# Fitting a helical minibinder to SixA

The surface this binder covers on SixA, a bacterial phosphohistidine phosphatase, combines an exposed strand edge, a hydrophobic patch and a short helix near the C-terminus. The 79-residue minibinder lays two helices across it.

Target sequence: MRLLVVRHAIAEDREAFARSHKDDAARPLTPDGRRKMARAAEGLKQLVPELELLAASPYKRALETAEIIAHAYGDQRVERVGELAPGAGIDRVIGWLTGQAARSTVAIVGHEPDLSQLVCALLAGSNGPFLELRKGAACLLEFPGAIGKGAATLDWFLGPKHLRRLAGDD

Starting binder: MSLARLVRRLLIDIRAVTTKLRKSGEDREELAKLLMRLSVRLQQILDRHDDEREIRRELPRFIEEEFPAIVAHADSRRR

Predicted structure:
């Protein structure tokens, strides 16, 4: 199985949103965040042509990011996955991933610091983050065998600017 | 050749090396850090070159300079 890990795109300012809204889960992407993510999703498609599953945190900013990705992939279905919500914990995400092991390529859209903790655990089994995803950044992991801590390899890691560079003609 | 196609070719070569290093029992954290460093090098090439023609020239050169070092690292563990 290959795992495409995406951090949600640029969202509205958390503190500004909190002044007029009570639910952080409803905080949306900015117009600039949407435009940049659409370009980045075209770059993702250049490196990962097909997705068998596209899953996202139920938080609005992650769902909107996933819908932008889905559009680039020809209106791929987006699955809401509670395990990807902020603070759910990496063991719950790994448990959910093991249920997807028969799929070829799975994409997840989530949040920092949860995603960097997950990725470092999958690559090395360790606690120390040696990578961090910027908003709209992605990495691709591969599981040659069973899914679990220390079981993945890193294919690539790219920031949102570099994903947009890959969205060129063709 | 599109920039994305050049990057895909690089990634194929890196996957071949990654497979060898996993089979040799390389430390998973050290392998992840090595591959992260290669991803950072790719990002640095993309950042330095605003001209696609310069990127197309530099990307094959990166493969020639960095890929032998990855292969040499893998081979040293087989012995």
């Amino acid at each position: 199985m290959r795992l495409l890990v995406v951090r949600h795109a640029i969202a509205e300012d958390r503190e500004a949103f909190a002044r007029s809204h009570k639910d952080d889960a409803a905080r949306p992407l900015t117009p600039d965040g949407r435009r940049k993510m659409a370009r980045a999703a075209e770059g993702l498609k250049q490196l990962v042509p097909e997705l068998e599953l596209l899953a996202a945190s139920p938080y609005k900013r992650a769902l909107e990011t996933a819908e932008i990705i889905a559009h680039a992939y020809g209106d791929q279905r987006v699955e809401r996955v509670g395990e990807l919500a902020p603070g759910a914990g990496i063991d719950r995400v790994i448990g959910w991933l093991t249920g997807q092991a028969a799929r070829s390529t799975v994409a997840i859209v989530g949040h920092e610091p949860d995603l960097s903790q997950l990725v470092c655990a999958l690559l090395a089994g360790s606690n120390g983050p040696f990578l961090e995803l910027r908003k709209g950044a992605a990495c691709l992991l591969e599981f040659p065998g069973a899914i679990g801590k220390g079981a993945a390899t890193l294919d690539w890691f790219l920031g949102p600017k570099h994903l947009r560079r890959l969205a060129g003609d063709d | 050749m599109s920039l994305a196609r050049l990057v895909r070719r690089l990634l194929i070569d890196i996957r071949a090396v990654t497979t060898k290093l996993r089979k040799s029992g390389e430390d998973r954290e050290e392998l992840a850090k090595l591959l992260m460093r290669l991803s950072v090098r790719l990002q640095q090439i993309l950042d330095r070159h605003d001209d696609e023609r310069e990127i197309r020239r530099e990307l094959p050169r990166f493969i020639e300079e960095e890929f032998p070092a990855i292969v040499a690292h893998a081979d040293s563990r087989r012995r």

Every structure and outcome here comes from a computer model, with nothing measured in the lab. Each mutant is compared with the baseline, the best design so far.

## Along the binder's second helix

What does L46N do to the binder's Leu46, which rests against the target's His162?

Prediction: The mutant is expected to bind far worse, and the model cannot place it reliably. Polar asparagine is probably a poor substitute for leucine against the histidine ring.

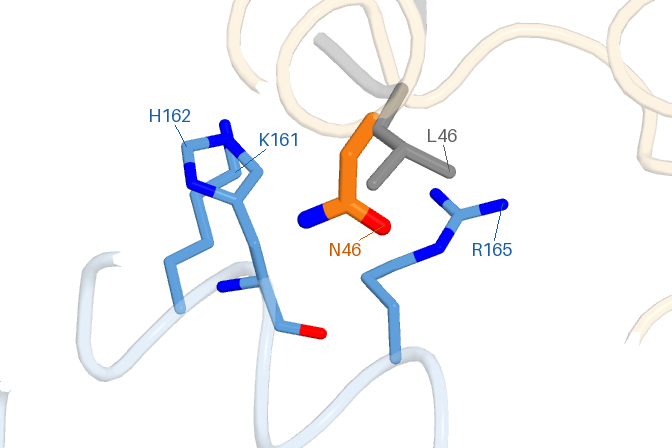
L46N overlaid on the earlier pose near Lys161, His162 and Arg165, with the old side chain gray, the new one orange and target residues blue. In every panel, a dashed line is a polar contact in that particular model; a bond that most other predictions lack is treated as absent in the text.

How does E29R, a charge reversal beside the target's Ala124, fare?

Prediction: It comes out far ahead and becomes the baseline. Arginine touches Ala124 just as glutamate does, with no new salt bridge, so local contacts do not explain the gain. Farther away, the binder's Arg8 adds a hydrogen bond to the target's Gln46, and its Ile55 meets the target's Arg165.

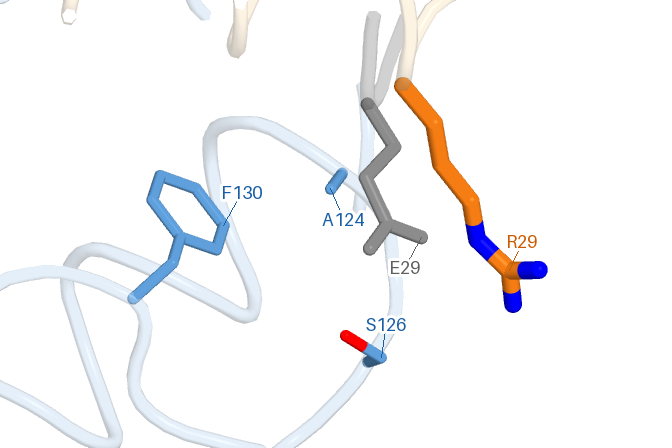
E29R with target residues Ala124, Ser126 and Phe130.

Next door, the binder's Arg28 hydrogen-bonds to the backbone of the target's Gly150. What happens with R28P?

Prediction: The swap is expected to enhance affinity and is kept. Proline gives up that bond and only grazes the target's Leu123 and Gly150, while the binder's Ser2, Leu3 and Arg56 pick up contacts with the target's Asp169. Proline often suits the start of a helix and may steady this one.

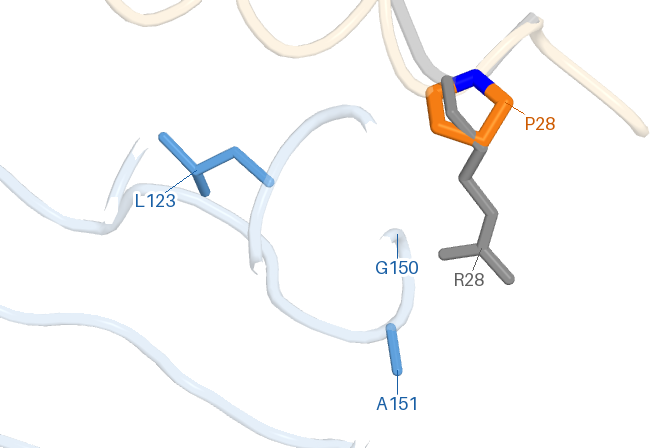
R28P with target residues Leu123, Gly150 and Ala151.

## The strand edge and its surroundings

The binder's Leu35 leans on the target's Leu154, and its Glu52 sits near the like-charged Asp169. What do L35K and E52Q do together?

Prediction: This pair is predicted to bind much worse. Lys35 hydrogen-bonds to the Leu154 backbone and touches Asp155, while Gln52 brushes the target's Arg165. Putting a charge on a hydrophobic spot may be costly, but either swap could be responsible.

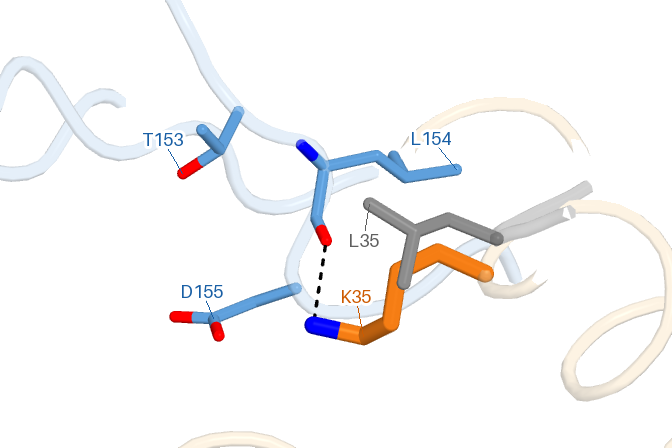
L35K with target residues Thr153, Leu154 and Asp155.

The binder's Gln43 hydrogen-bonds to the backbone of the target's Phe157 and contacts Leu158 and His162. How does Q43M compare?

Prediction: It falls behind the baseline. Methionine touches all three residues but loses the hydrogen bond, likely leaving a backbone group on the strand without a partner.

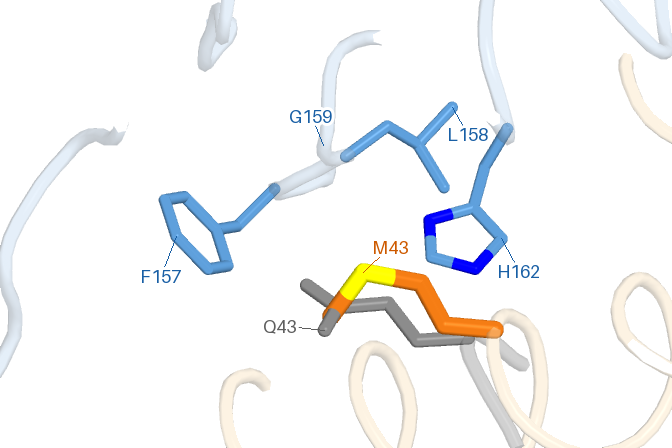
Q43M with target residues Phe157, Leu158, Gly159 and His162.

What about L3I with M36L? The binder's Leu3 touches and hydrogen-bonds through its backbone to the target's Asp169, while Met36 nestles among Phe130, Leu131, Leu154 and Phe157.

Prediction: The mutant is predicted to bind better, and both swaps join the baseline. Leu36 keeps all four partners, whereas Ile3 leaves Asp169 and skims the target's Leu166. Less flexible than methionine, leucine may fill the patch at a lower entropic cost, though neither swap is tested alone.

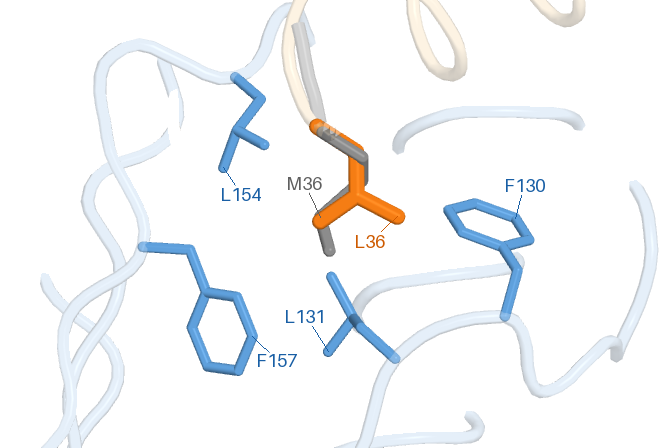
M36L with target residues Phe130, Leu131, Leu154 and Phe157.

How does Q43M fare on this baseline, where Gln43 still bonds to the target's Phe157 backbone and touches Leu158 and His162?

Prediction: Expected affinity drops sharply. Methionine again keeps the packing without the hydrogen bond, which suggests that the glutamine's amide matters.

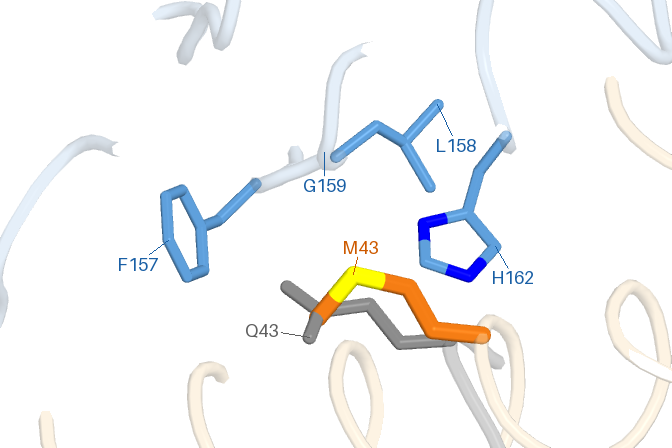
Q43M on the updated baseline, with target residues Phe157, Leu158, Gly159 and His162.

The binder's Ser39 also touches the target's Phe157 and bonds to its backbone, while Ser2 lightly contacts Asp169. What follows from S2T with S39H?

Prediction: The pair lands far behind. Thr2 settles against Asp169, and His39 keeps the backbone bond while reaching the target's Leu154 and Trp156. The binder's Ala4 and Arg8 lose contacts with the target's Gln46, so the larger ring may be nudging the first helix aside.

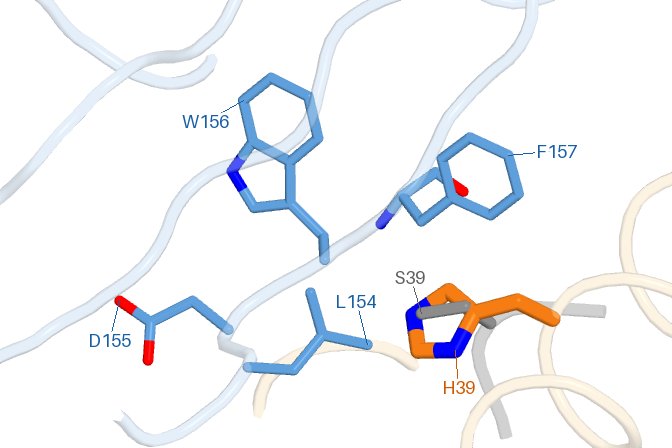
S39H with target residues Leu154, Asp155, Trp156 and Phe157.

And if S39H, at that Phe157 contact, comes with R29E, which restores glutamate beside the target's Ala124?

Prediction: Modelled binding is much weaker. Glu29 still touches Ala124, and His39 keeps the Phe157 bond and adds Trp156, but contacts with the target's Gln46 slip again. Undoing the favorable E29R could account for the drop by itself.

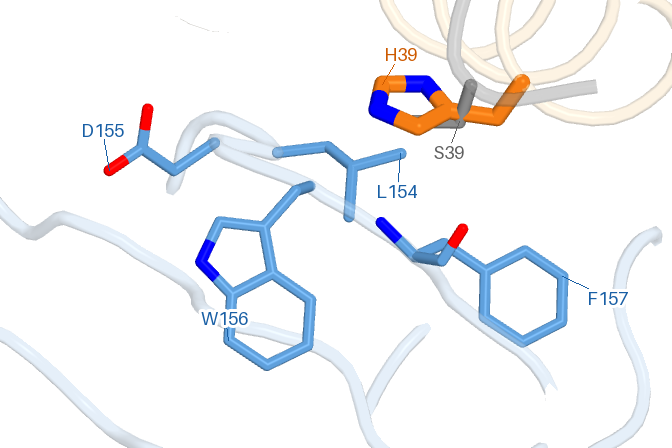
S39H, from the mutant also carrying R29E, with target residues Leu154, Asp155, Trp156 and Phe157.

## The flanks of the interface

The binder's Leu46 lies against the target's His162 and bonds through its backbone to Arg165. What is the effect of L46S?

Prediction: The swap is expected to reduce affinity greatly, and no dependable placement emerges. As with asparagine, the likely cause is lost hydrophobic bulk against His162.

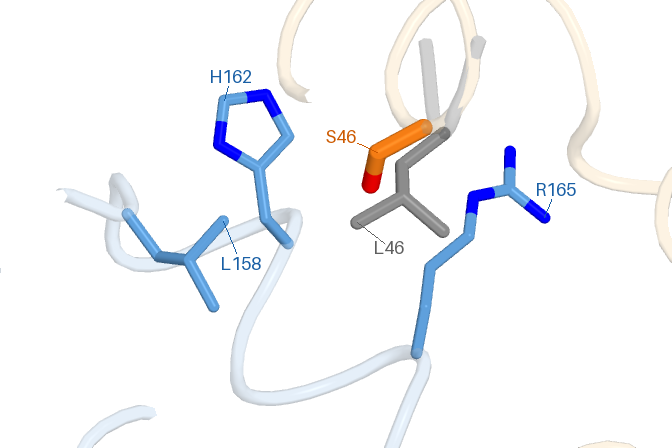
L46S overlaid on the earlier pose, with target residues Leu158, His162 and Arg165.

On the first helix, the binder's Arg22 lies across the target's Pro144 and Thr153. What does R22W change?

Prediction: The two designs come out about level, so the baseline stays. Tryptophan keeps both contacts and adds the target's Ala151. This spot seems to accept either a long chain or a broad ring.

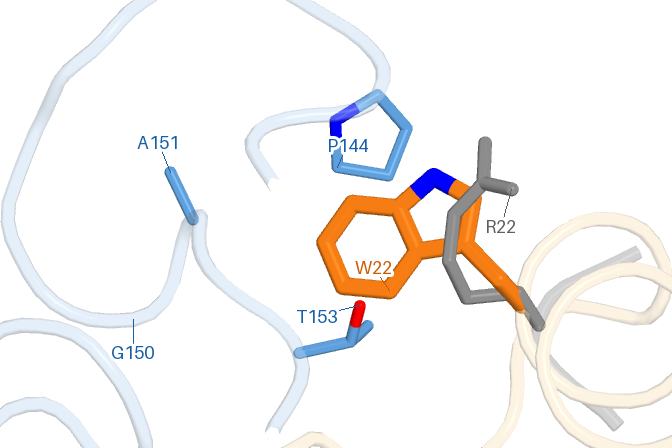
R22W with target residues Pro144, Gly150, Ala151 and Thr153.

The binder's Glu52, on its third helix, makes only glancing contact with the target's Arg165. How does E52A do?

Prediction: It is predicted to bind far worse. Ala52 has no lasting target contact, and the binder's Ile55 comes off Arg165. Such a faint original contact hardly explains the loss, although negative charge near Arg165 may help; the E52Q mutant removes that charge too.

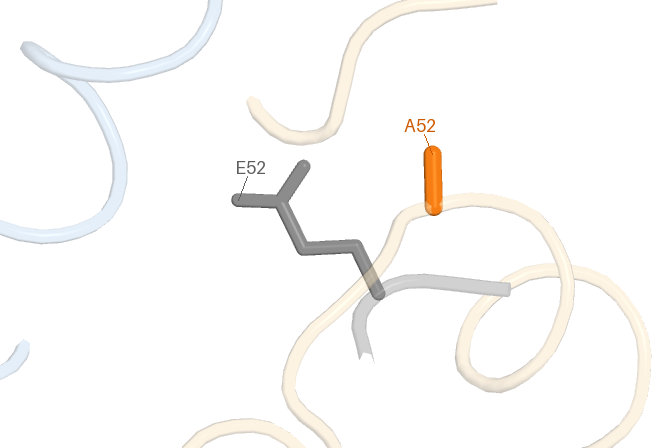
E52A with the old binder overlaid on the new pose and no target residue close enough to draw.

In the preceding loop, the binder's Asp50 forms a salt bridge with the target's Arg165. Where does D50Q leave the design?

Prediction: It trails by a wide margin. Neutral glutamine only brushes Arg165, and the binder's Ile55 again loses its hold there. The salt bridge probably secures this corner.

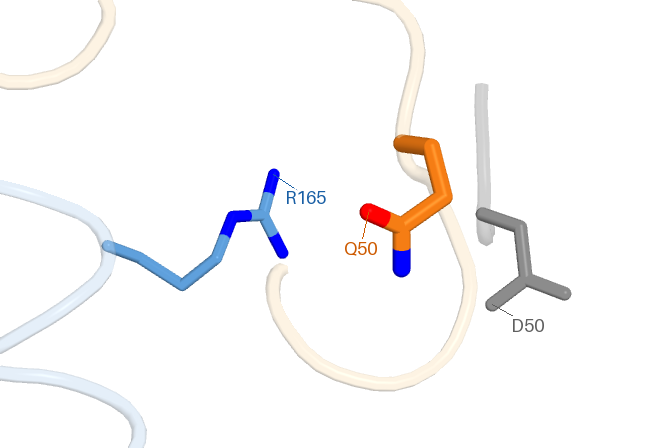
D50Q with the old binder overlaid on the new pose, beside the target's Arg165.

## Back along the strand

What if S2T, at the light contact with the target's Asp169, accompanies Q43M, where glutamine bonds to the Phe157 backbone?

Prediction: Computed affinity falls steeply. Thr2 skims the target's Asp169 and Asp170. Met43 keeps its packing and bonds through its backbone to His162, but the Phe157 bond is gone. Q43M alone fares similarly, so S2T need not be to blame.

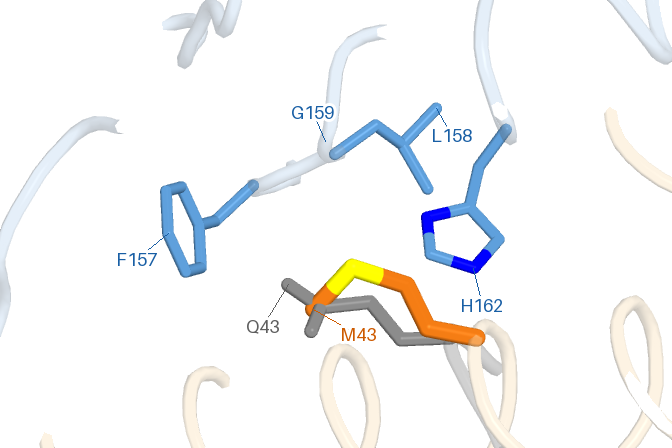
Q43M, from the mutant also carrying S2T, with target residues Phe157, Leu158, Gly159 and His162.

How do L35V and S39H combine, replacing the leucine against the target's Leu154 and the serine bonded to Phe157?

Prediction: They come out far behind. Val35 still reaches Leu154, while His39 moves its hydrogen bond to the Asp155 backbone, and contacts with the target's Gln46 weaken once more. Crowding by histidine would fit all three S39H mutants, but none isolates it.

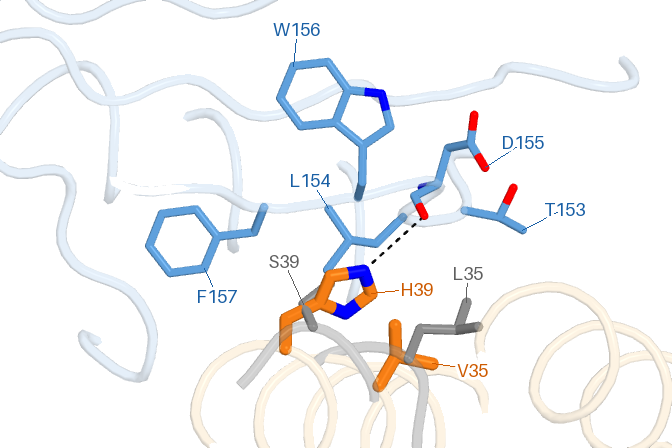
L35V and S39H with target residues Thr153, Leu154, Asp155, Trp156 and Phe157.

## What SixA wants from a binder

The best design carries L3I, R28P, E29R and M36L, and is predicted to bind far better than the start, with a confidently modelled interface.

Final binder: MSIARLVRRLLIDIRAVTTKLRKSGEDPRELAKLLLRLSVRLQQILDRHDDEREIRRELPRFIEEEFPAIVAHADSRRR

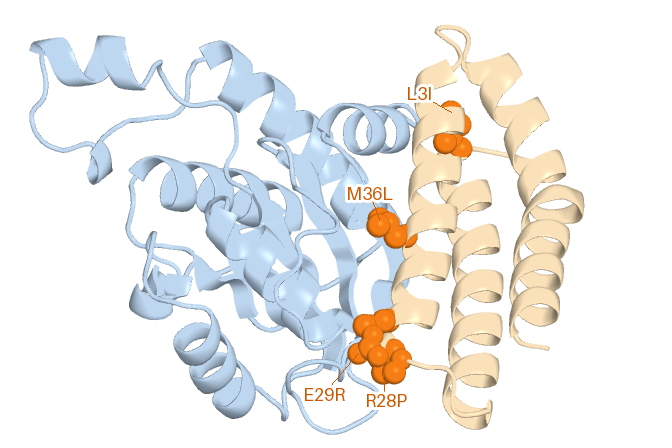
The final complex, with the target pale blue, the binder pale orange and side chains that differ from the start as orange spheres.

The predictions favor hydrophobic side chains at the core: the binder's Leu46 against the target's His162 and, less certainly, Leu35 on Leu154 and Leu36 in the patch around Phe130. The target's Phe157 backbone calls for polar partners, glutamine at binder position 43 and probably a small serine at 39.

Around the edges, the model prefers the acidic Asp50 and Glu52 near the target's Arg165, arginine over glutamate at binder position 29, and proline at 28. Position 22 takes arginine or tryptophan.

The predictions argue against small polar residues at binder position 46, methionine at 43 and removing the charge at 50 or 52. Histidine at 39 and lysine or valine at 35 are also suspect, though they appear only alongside other swaps.